Target, a muconolactone isomerase domain-containing protein from Avibacterium: MSYFKLTRRLPIFSDVSLVIIDRIAKSEAQAKAYQQTRWRKAGEILTVAPMPERGFAVLIRGELGGFGKTWLYAVTQTEREAQKIAHHTAKAFPFLGVEIMPLNDMRLNSYFLTNETEGDK

Starting nanobody binder, numbered sequentially along its chain: EVQLVESGGGLVQAGGSLRLSCAASGSTFRIIVMRWYRQAPGKQRELVASINSGGYTAYVDSVKGRFTISRDNAENTLYLQMNSLKPEDTAVYYCWDWRSGSTDADYWGQGTQVTVSS

This is the structural model for those sequences.
Amino acid sequence: MSYFKLTRRLPIFSDVSLVIIDRIAKSEAQAKAYQQTRWRKAGEILTVAPMPERGFAVLIRGELGGFGKTWLYAVTQTEREAQKIAHHTAKAFPFLGVEIMPLNDMRLNSYFLTNETEGDK
Amino acid sequence: EVQLVESGGGLVQAGGSLRLSCAASGSTFRIIVMRWYRQAPGKQRELVASINSGGYTAYVDSVKGRFTISRDNAENTLYLQMNSLKPEDTAVYYCWDWRSGSTDADYWGQGTQVTVSS
């Protein structure tokens, strides 16, 4: 495993929250720098954990304050694993849409840390 | 671009029934979740019912057992069957969906008026 996910809690209802992936870093050093910046600037608590470089993303979709929102929920190595997560999530939360896409889908690029935070040149 | 068009609203007496429709147009999308919302005069818009791509449904407590959400995947049409209507169901009803495809965004309809008289 050589990518790193930064996860946080997302309150869904007054007494229910989900753990979502806020950002993906290509190095642990970048992930930890971003984690510290978010804590320092906004008091936000992020957890850093390894994740696969290749695989499938599970997205959840809904509406918040009149605006559509998308959250990255999970990344798996195989489509079958992603399908199991998507099925259980759709059943548990009927008010959310759930979609699977390959991790290399261009729509996921905004989740990856940029040059300013990754050191990518 | 993509449109949502509600229909089927009208005036009905308490205890009556209406069926709302919401037609989604476009050719390059997959609908991930669809919902009905309503907004009564002087009140905030509230969720009424939702159906997701897995076919799982949810309802606000005040409509459970009276309203049924459904969709026709072949026609990209969302329905709300409203039975045992009450004056407090009076509102403008809006459909909403989230789509994936060449556009990856949510859309709102313009609304249809439902008026329930006593």

All structures here are computed, and every effect on binding is inferred from the predicted complexes, not measured.

## Trial 1: S50N/S53D/D106S

With the starting design as the template, S50N/S53D/D106S is predicted to impair binding. In the template's CDR2, Ser50 rests against target Phe95 and Ser53 grazes target Val98, while Asp106 in CDR3 hydrogen-bonds to the backbone of target Gly68. The variant cannot be placed reliably, so its contacts are unknown. Crowding at Phe95 or loss of the Gly68 bond could be responsible.

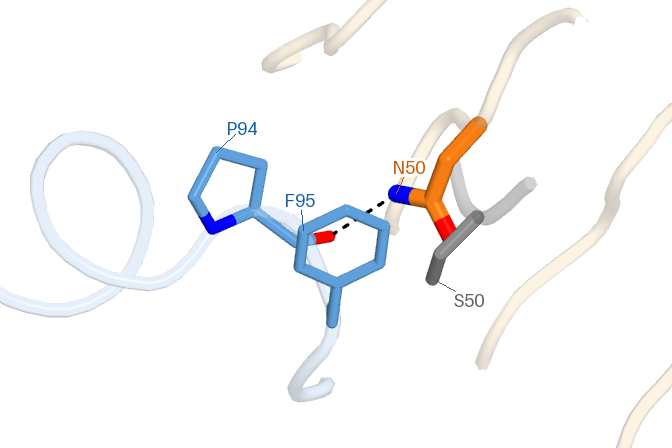
S50N near target Pro94 and Phe95, with the old side chain gray, the new one orange and target residues blue. Only one of the repeated predictions is pictured each time, with dashes for its possible hydrogen bonds; some don't hold up in repeat predictions, and the text doesn't count them.

## Trial 2: I32L

Predicted affinity falls sharply with I32L. Ile32, in CDR1, lies against target Arg61 and the strand from Gly97 to Glu99. Leucine is equally hydrophobic but branches farther from the backbone, a shape that may fit poorly among this template's neighboring side chains. No dependable complex emerges to check that idea.

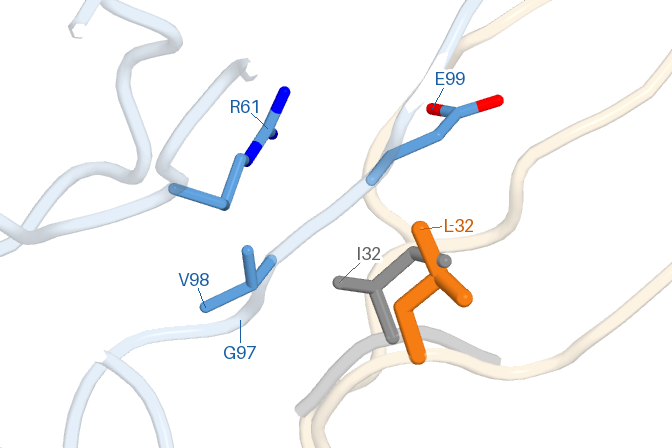
I32L with target Arg61, Gly97, Val98 and Glu99.

## Trial 3: W98I

W98I is computed to be unfavorable. The CDR3 tryptophan spans target Arg61, Gly68, Lys69 and Thr70, more surface than isoleucine can cover. The variant's position is uncertain, but the template may need that broad contact as it is currently seated.

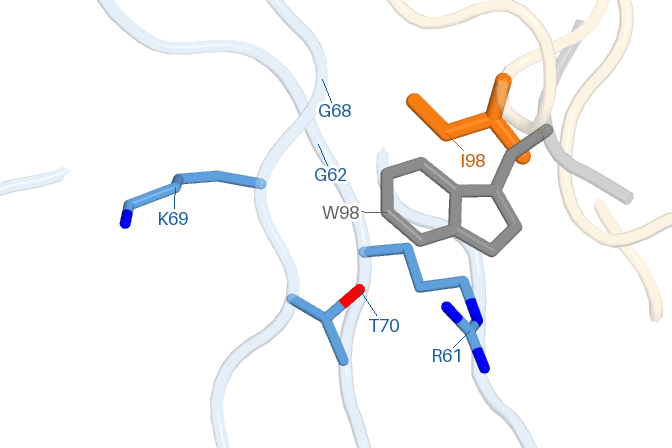
W98I with target Arg61, Gly62 and Gly68 to Thr70.

## Trial 4: I32P/R35E/N52D

Computed binding goes down steeply with I32P/R35E/N52D. Besides altering Ile32, this replaces Arg35 in CDR1, which hydrogen-bonds to the backbone of target Phe95, and Asn52 in CDR2, which does so with target Ala90, Pro94 and Leu96. Carboxylates cannot donate hydrogen bonds to backbone carbonyls, and proline constrains the loop. Any of these could explain why no convincing complex forms.

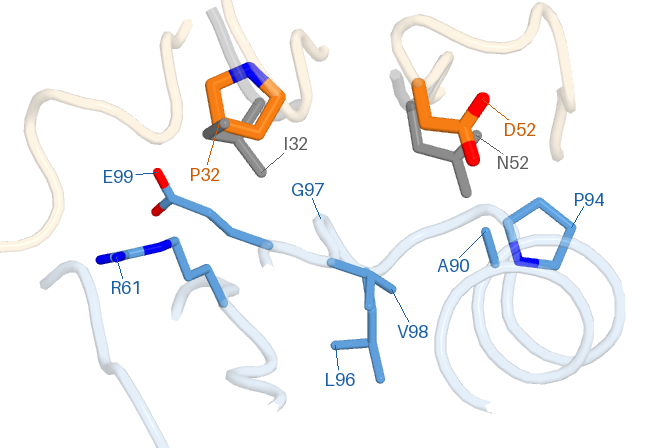
I32P and N52D overlaid on the template's pose, with target Arg61, Ala90, Pro94 and Leu96 to Glu99.

## Trial 5: T57E/W98R/G101R

The calculation strongly disfavors T57E/W98R/G101R. In the template, Thr57 of CDR2 only brushes target Pro94, and Gly101 of CDR3 brushes target Arg107. The variant's placement is unresolved. Its new arginines would bring positive charge toward target Arg61, Lys69 and Arg107, so repulsion is plausible, although no single change can be blamed.

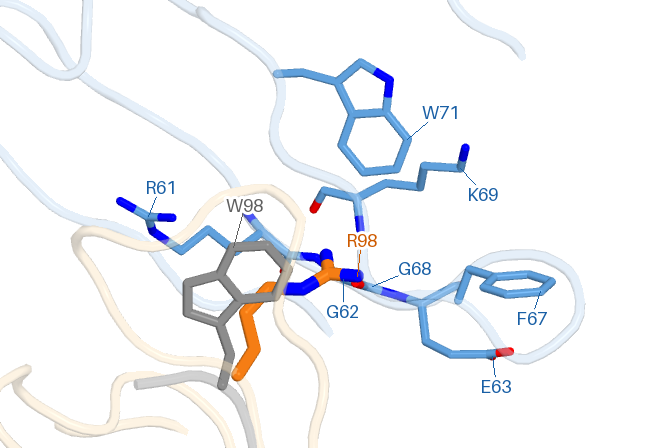
W98R overlaid on the template's pose, with target Arg61, Gly62, Glu63 and Phe67 to Lys69.

## Trial 6: D106F

D106F is predicted to impair binding severely. Asp106 sits against target Gly68 and hydrogen-bonds to its backbone. A phenyl ring cannot make that bond and needs more room beside the target loop, which probably explains why the variant finds no well-defined position.

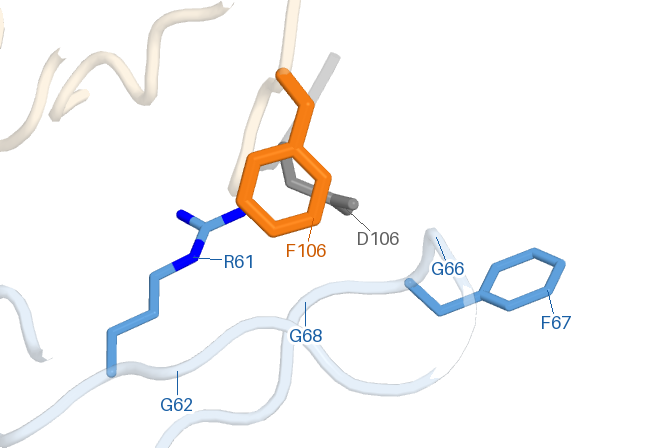
D106F with target Arg61, Gly62 and Gly66 to Gly68.

## Trial 7: S100M/G101N

For S100M/G101N, predicted affinity falls a long way. The hydroxyl of Ser100 in CDR3 hydrogen-bonds to target Glu99 and Arg107, a role methionine cannot fill. Replacing the neighboring glycine may also restrict the loop. Without a trustworthy complex, the two effects cannot be separated.

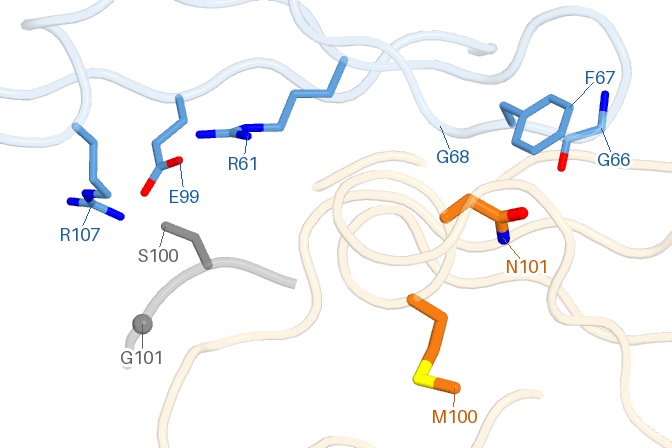
S100M and G101N overlaid on the template's pose, with target Arg61, Glu99 and Arg107.

## Trial 8: R30K/S100G

R30K/S100G is computed to be highly unfavorable. Both original residues engage target Glu99, with Arg30 in CDR1 forming a salt bridge. Lysine keeps the charge, whereas glycine removes the Ser100 hydroxyl altogether. The binding geometry is uncertain, but the loss shared with trial 7 suggests that this template relies on the serine.

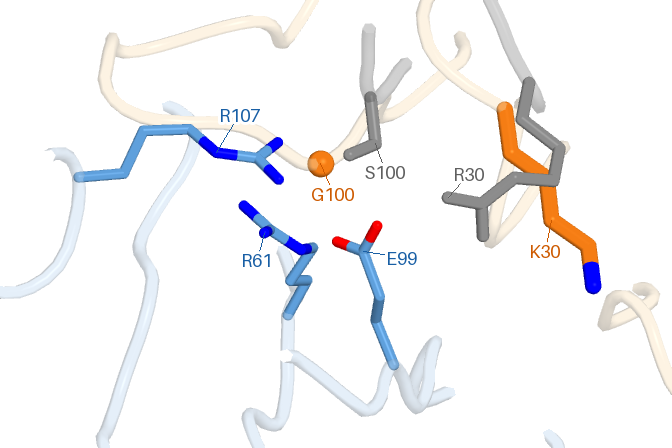
R30K and S100G overlaid on the template's pose, with target Arg61, Glu99 and Arg107.

## Trial 9: Y56F/G101I/D106E

Computed binding goes down with Y56F/G101I/D106E. Tyr56 in CDR2 lies across target Ala90, Lys91 and Pro94, and phenylalanine keeps its ring but drops the hydroxyl. In CDR3, isoleucine adds bulk near target Arg107, and glutamate lengthens the side chain that reaches target Gly68. The variant has no reliable placement, leaving the cause open.

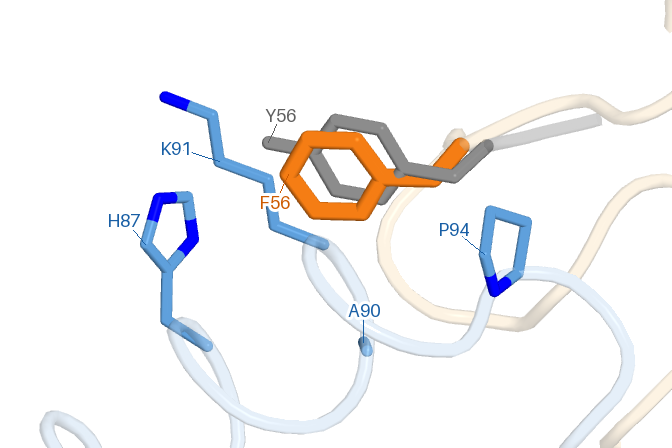
Y56F with target His87, Ala90, Lys91 and Pro94.

## Trial 10: G54Y/A58G/A105E

G54Y/A58G/A105E is predicted to improve binding and becomes the template. Gly54 in CDR2 has no lasting contact, whereas Tyr54 lies along a target helix at Ala86, His87 and Ala90. Small alanines leave room for a ring, making this a plausible source of the gain, though it is not tested alone. Gly58, also in CDR2, loosens the contact with target Pro94, and position 105 in CDR3 has no stable partner before or after.

Elsewhere, the binder's Tyr56 gains contact and a hydrogen bond with target His87, and framework Leu47 meets target Phe95. Arg30 loses its salt bridge, and Asn52 lets go of target Pro94.

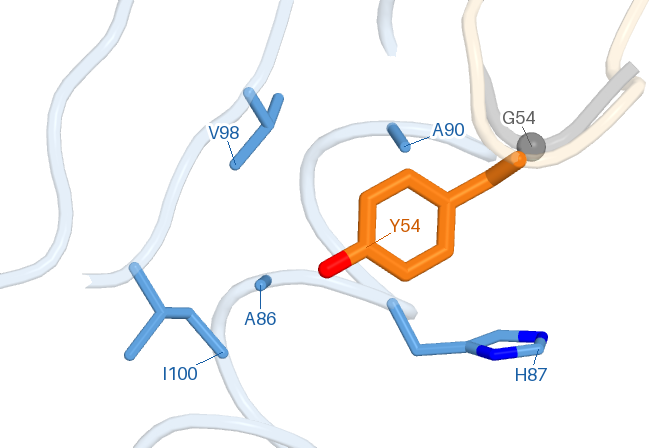
G54Y with target Ala86, His87 and Ala90.

## Trial 11: G58R/G101E

Against the new template, G58R/G101E is strongly disfavored by the calculation. The two glycines lightly touch the target, Gly58 at Pro94 and Phe95 and Gly101 at Arg107. Long charged replacements may crowd these spots or distort the loops, even though glutamate could in principle pair with Arg107. The complex is too uncertain to tell.

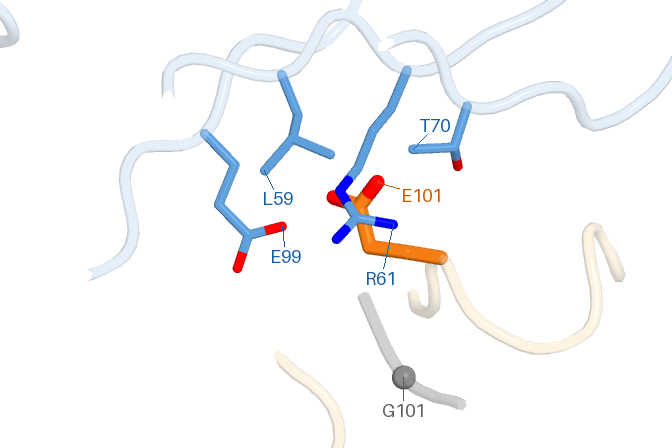
G101E overlaid on the template's pose, with target Leu59, Arg61, Thr70 and Glu99.

## Trial 12: N52Y

N52Y makes predicted affinity fall dramatically. The compact amide of Asn52 hydrogen-bonds to the backbone of target Ala90 and Leu96. Tyrosine is probably too large for this space and unable to reproduce those bonds, and the variant yields no credible arrangement.

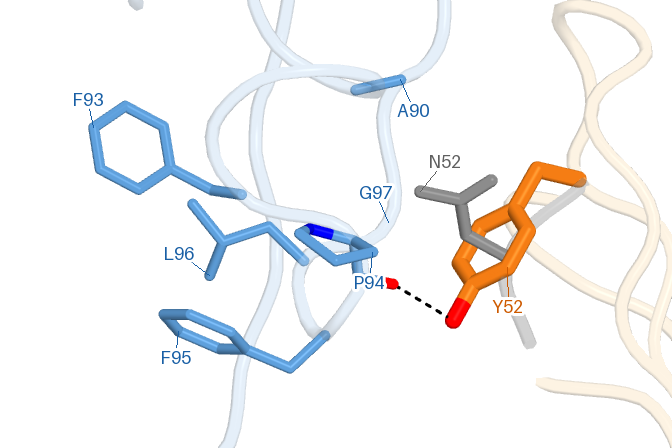
N52Y with target Ala90 and Phe93 to Gly97.

## Trial 13: R30S

R30S leaves computed binding essentially unchanged and is not kept. Since trial 10, Arg30 has only skimmed target Glu99, so there is apparently little to lose. Serine makes no persistent contact, and the binder's Trp98 also parts from target Lys69.

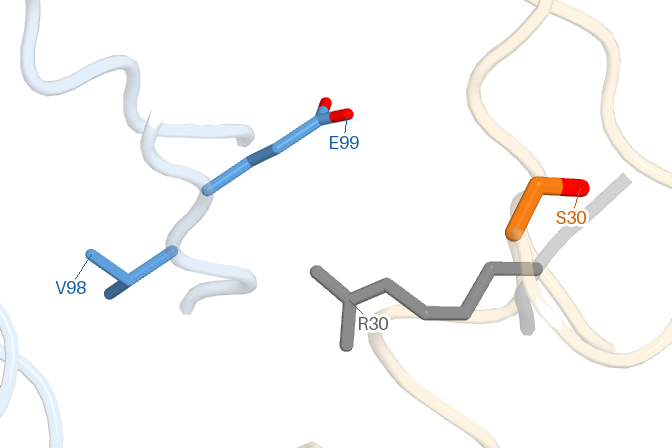
R30S with target Val98 and Glu99.

## Trial 14: W98I

On the current template, W98I is computed to be favorable, and it is carried forward. Isoleucine keeps the tryptophan's contacts with target Arg61 and Gly62 but gives up Gly68 and Lys69. Other CDR3 residues gain hydrogen bonds: the Thr103 backbone with target Arg61 and Thr70, and Asp104 with the Thr70 backbone.

The smaller side chain seems to let the loop settle closer. The same change is unfavorable in trial 3, so its value depends on the changes adopted in trial 10.

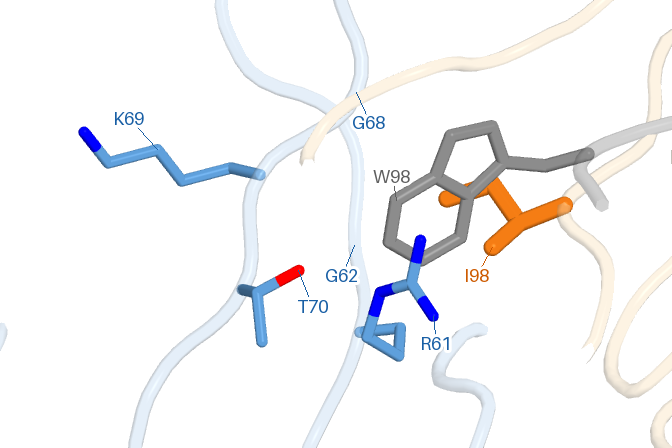
W98I beside target Arg61, Gly62, Gly68, Lys69 and Thr70.

## Trial 15: G58V/S102I

The calculation disfavors G58V/S102I. Val58 presses more fully against target Pro94 and Phe95. In CDR3, Ile102 touches target Met101, Arg107 and Leu108 but gives up the serine's hydrogen bond to the Arg107 backbone.

Although Asn52 regains its bond to the target Pro94 backbone, Ser50 loses its own, and Ile32 and Val33 lose contact with target Arg61 and Gly97, respectively. The added hydrophobic bulk may be shifting the binder at the expense of existing contacts.

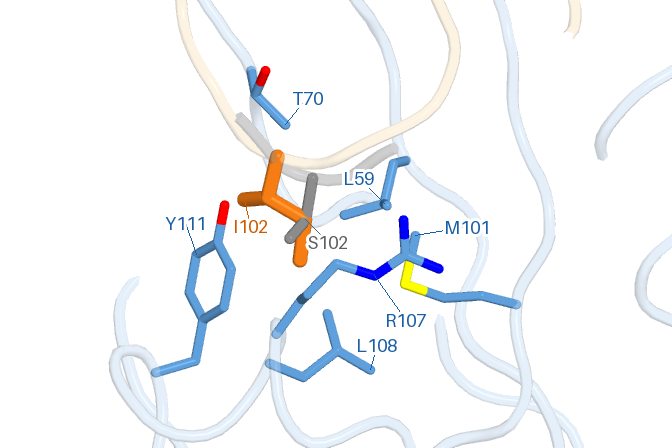
S102I with target Met101, Arg107, Leu108 and Tyr111.

## Trial 16: I32L/Y59N

Predicted affinity rises with I32L/Y59N, and both changes join the template. Leu32 keeps contact with target Glu99 but not Arg61 or Gly97, and Asn59 in CDR2 drops the tyrosine's marginal contact with target Phe95. The binder's Arg35 gains a hydrogen bond to the target Gly62 backbone. Meanwhile, Tyr37 loses its bond to target Glu63, Thr103 loses its bond to target Thr70, and Ile98 leaves Gly62.

These contacts do not readily explain the gain. The contrast with trial 2 could reflect either the altered template or Y59N.

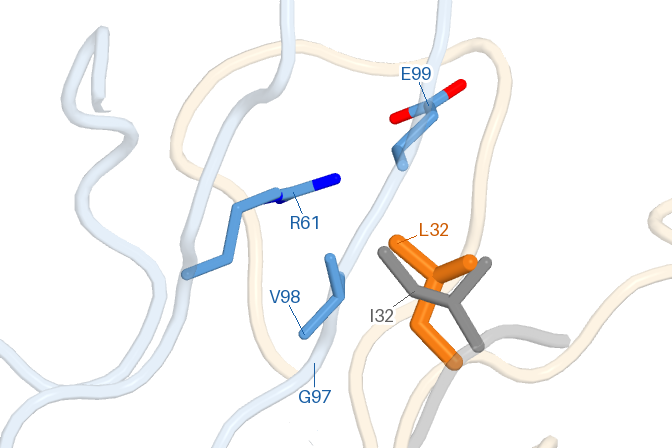
I32L beside target Arg61 and Gly97 to Glu99.

## Trial 17: V33A

V33A is predicted to impair binding greatly and is discarded. Val33 in CDR1 fits against target Leu96 and Gly97, whereas alanine only just reaches Gly97. The binder's Arg35 also loses its bond to target Gly62. Removing two methyl groups probably leaves a gap where the target's glycine allows close approach.

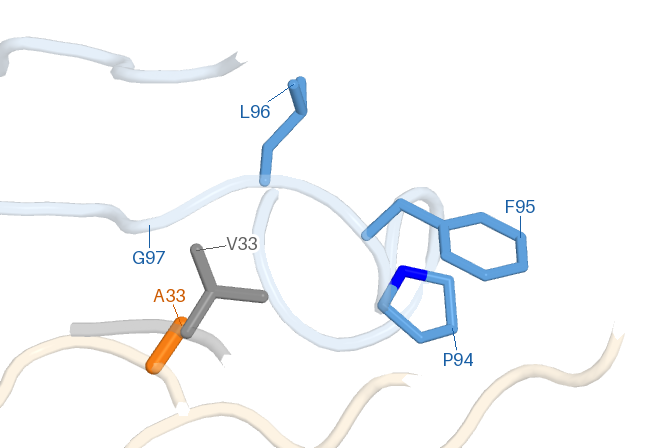
V33A with target Pro94, Phe95, Leu96 and Gly97.

## What the predictions favor

The best design comes from trial 16 and carries I32L/G54Y/A58G/Y59N/W98I/A105E. Its predicted binding is far better than the starting design's, and its interface is modelled with confidence.

Final sequence: EVQLVESGGGLVQAGGSLRLSCAASGSTFRILVMRWYRQAPGKQRELVASINSYGYTGNVDSVKGRFTISRDNAENTLYLQMNSLKPEDTAVYYCWDIRSGSTDEDYWGQGTQVTVSS

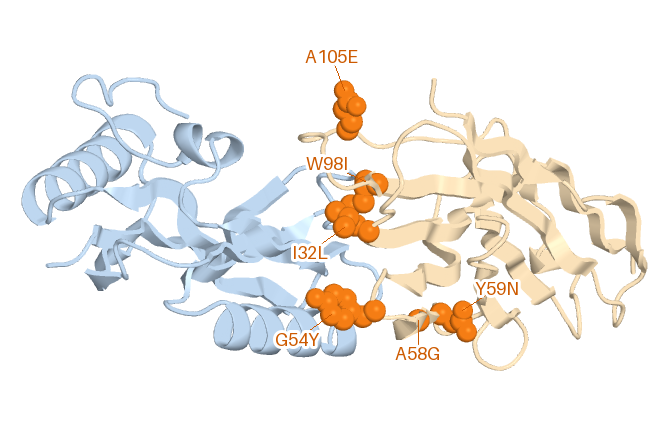
The final complex, with the target pale blue, the binder pale orange and side chains that differ from the start as orange spheres.

The predictions favor a binder that covers the target's helix from Ala86 to Lys91 with aromatic rings, here Tyr54 and Tyr56, the latter also hydrogen-bonding to His87. Along the adjoining stretch from Pro94 to Gly97, they favor close hydrophobic contact from Val33 and Leu47. The target's exposed backbone suits hydrogen-bonding side chains: compact Ser50 and Asn52 at Pro94 and Ala90, and long Arg35 reaching Phe95 and Gly62.

On the other side, the binder's Tyr37, Trp96 and Trp108 gather around target Phe67. CDR3 meets target Arg61 with Ile98 and with backbone hydrogen bonds from positions 99 and 105, while Asp104 bonds to target Thr70. Medium-sized aliphatic residues serve at 32 and 98, but only in the right surroundings, and Arg30 appears dispensable once its salt bridge is gone.

The calculation argues against shrinking Val33 or putting a ring at 52, and, on the starting template, a ring at 106. With less certainty, because the changes come in combination, it also disfavors bulk at 58 and 102, replacing Ser100 or Gly101, and extra positive charge facing target Arg61, Lys69 and Arg107.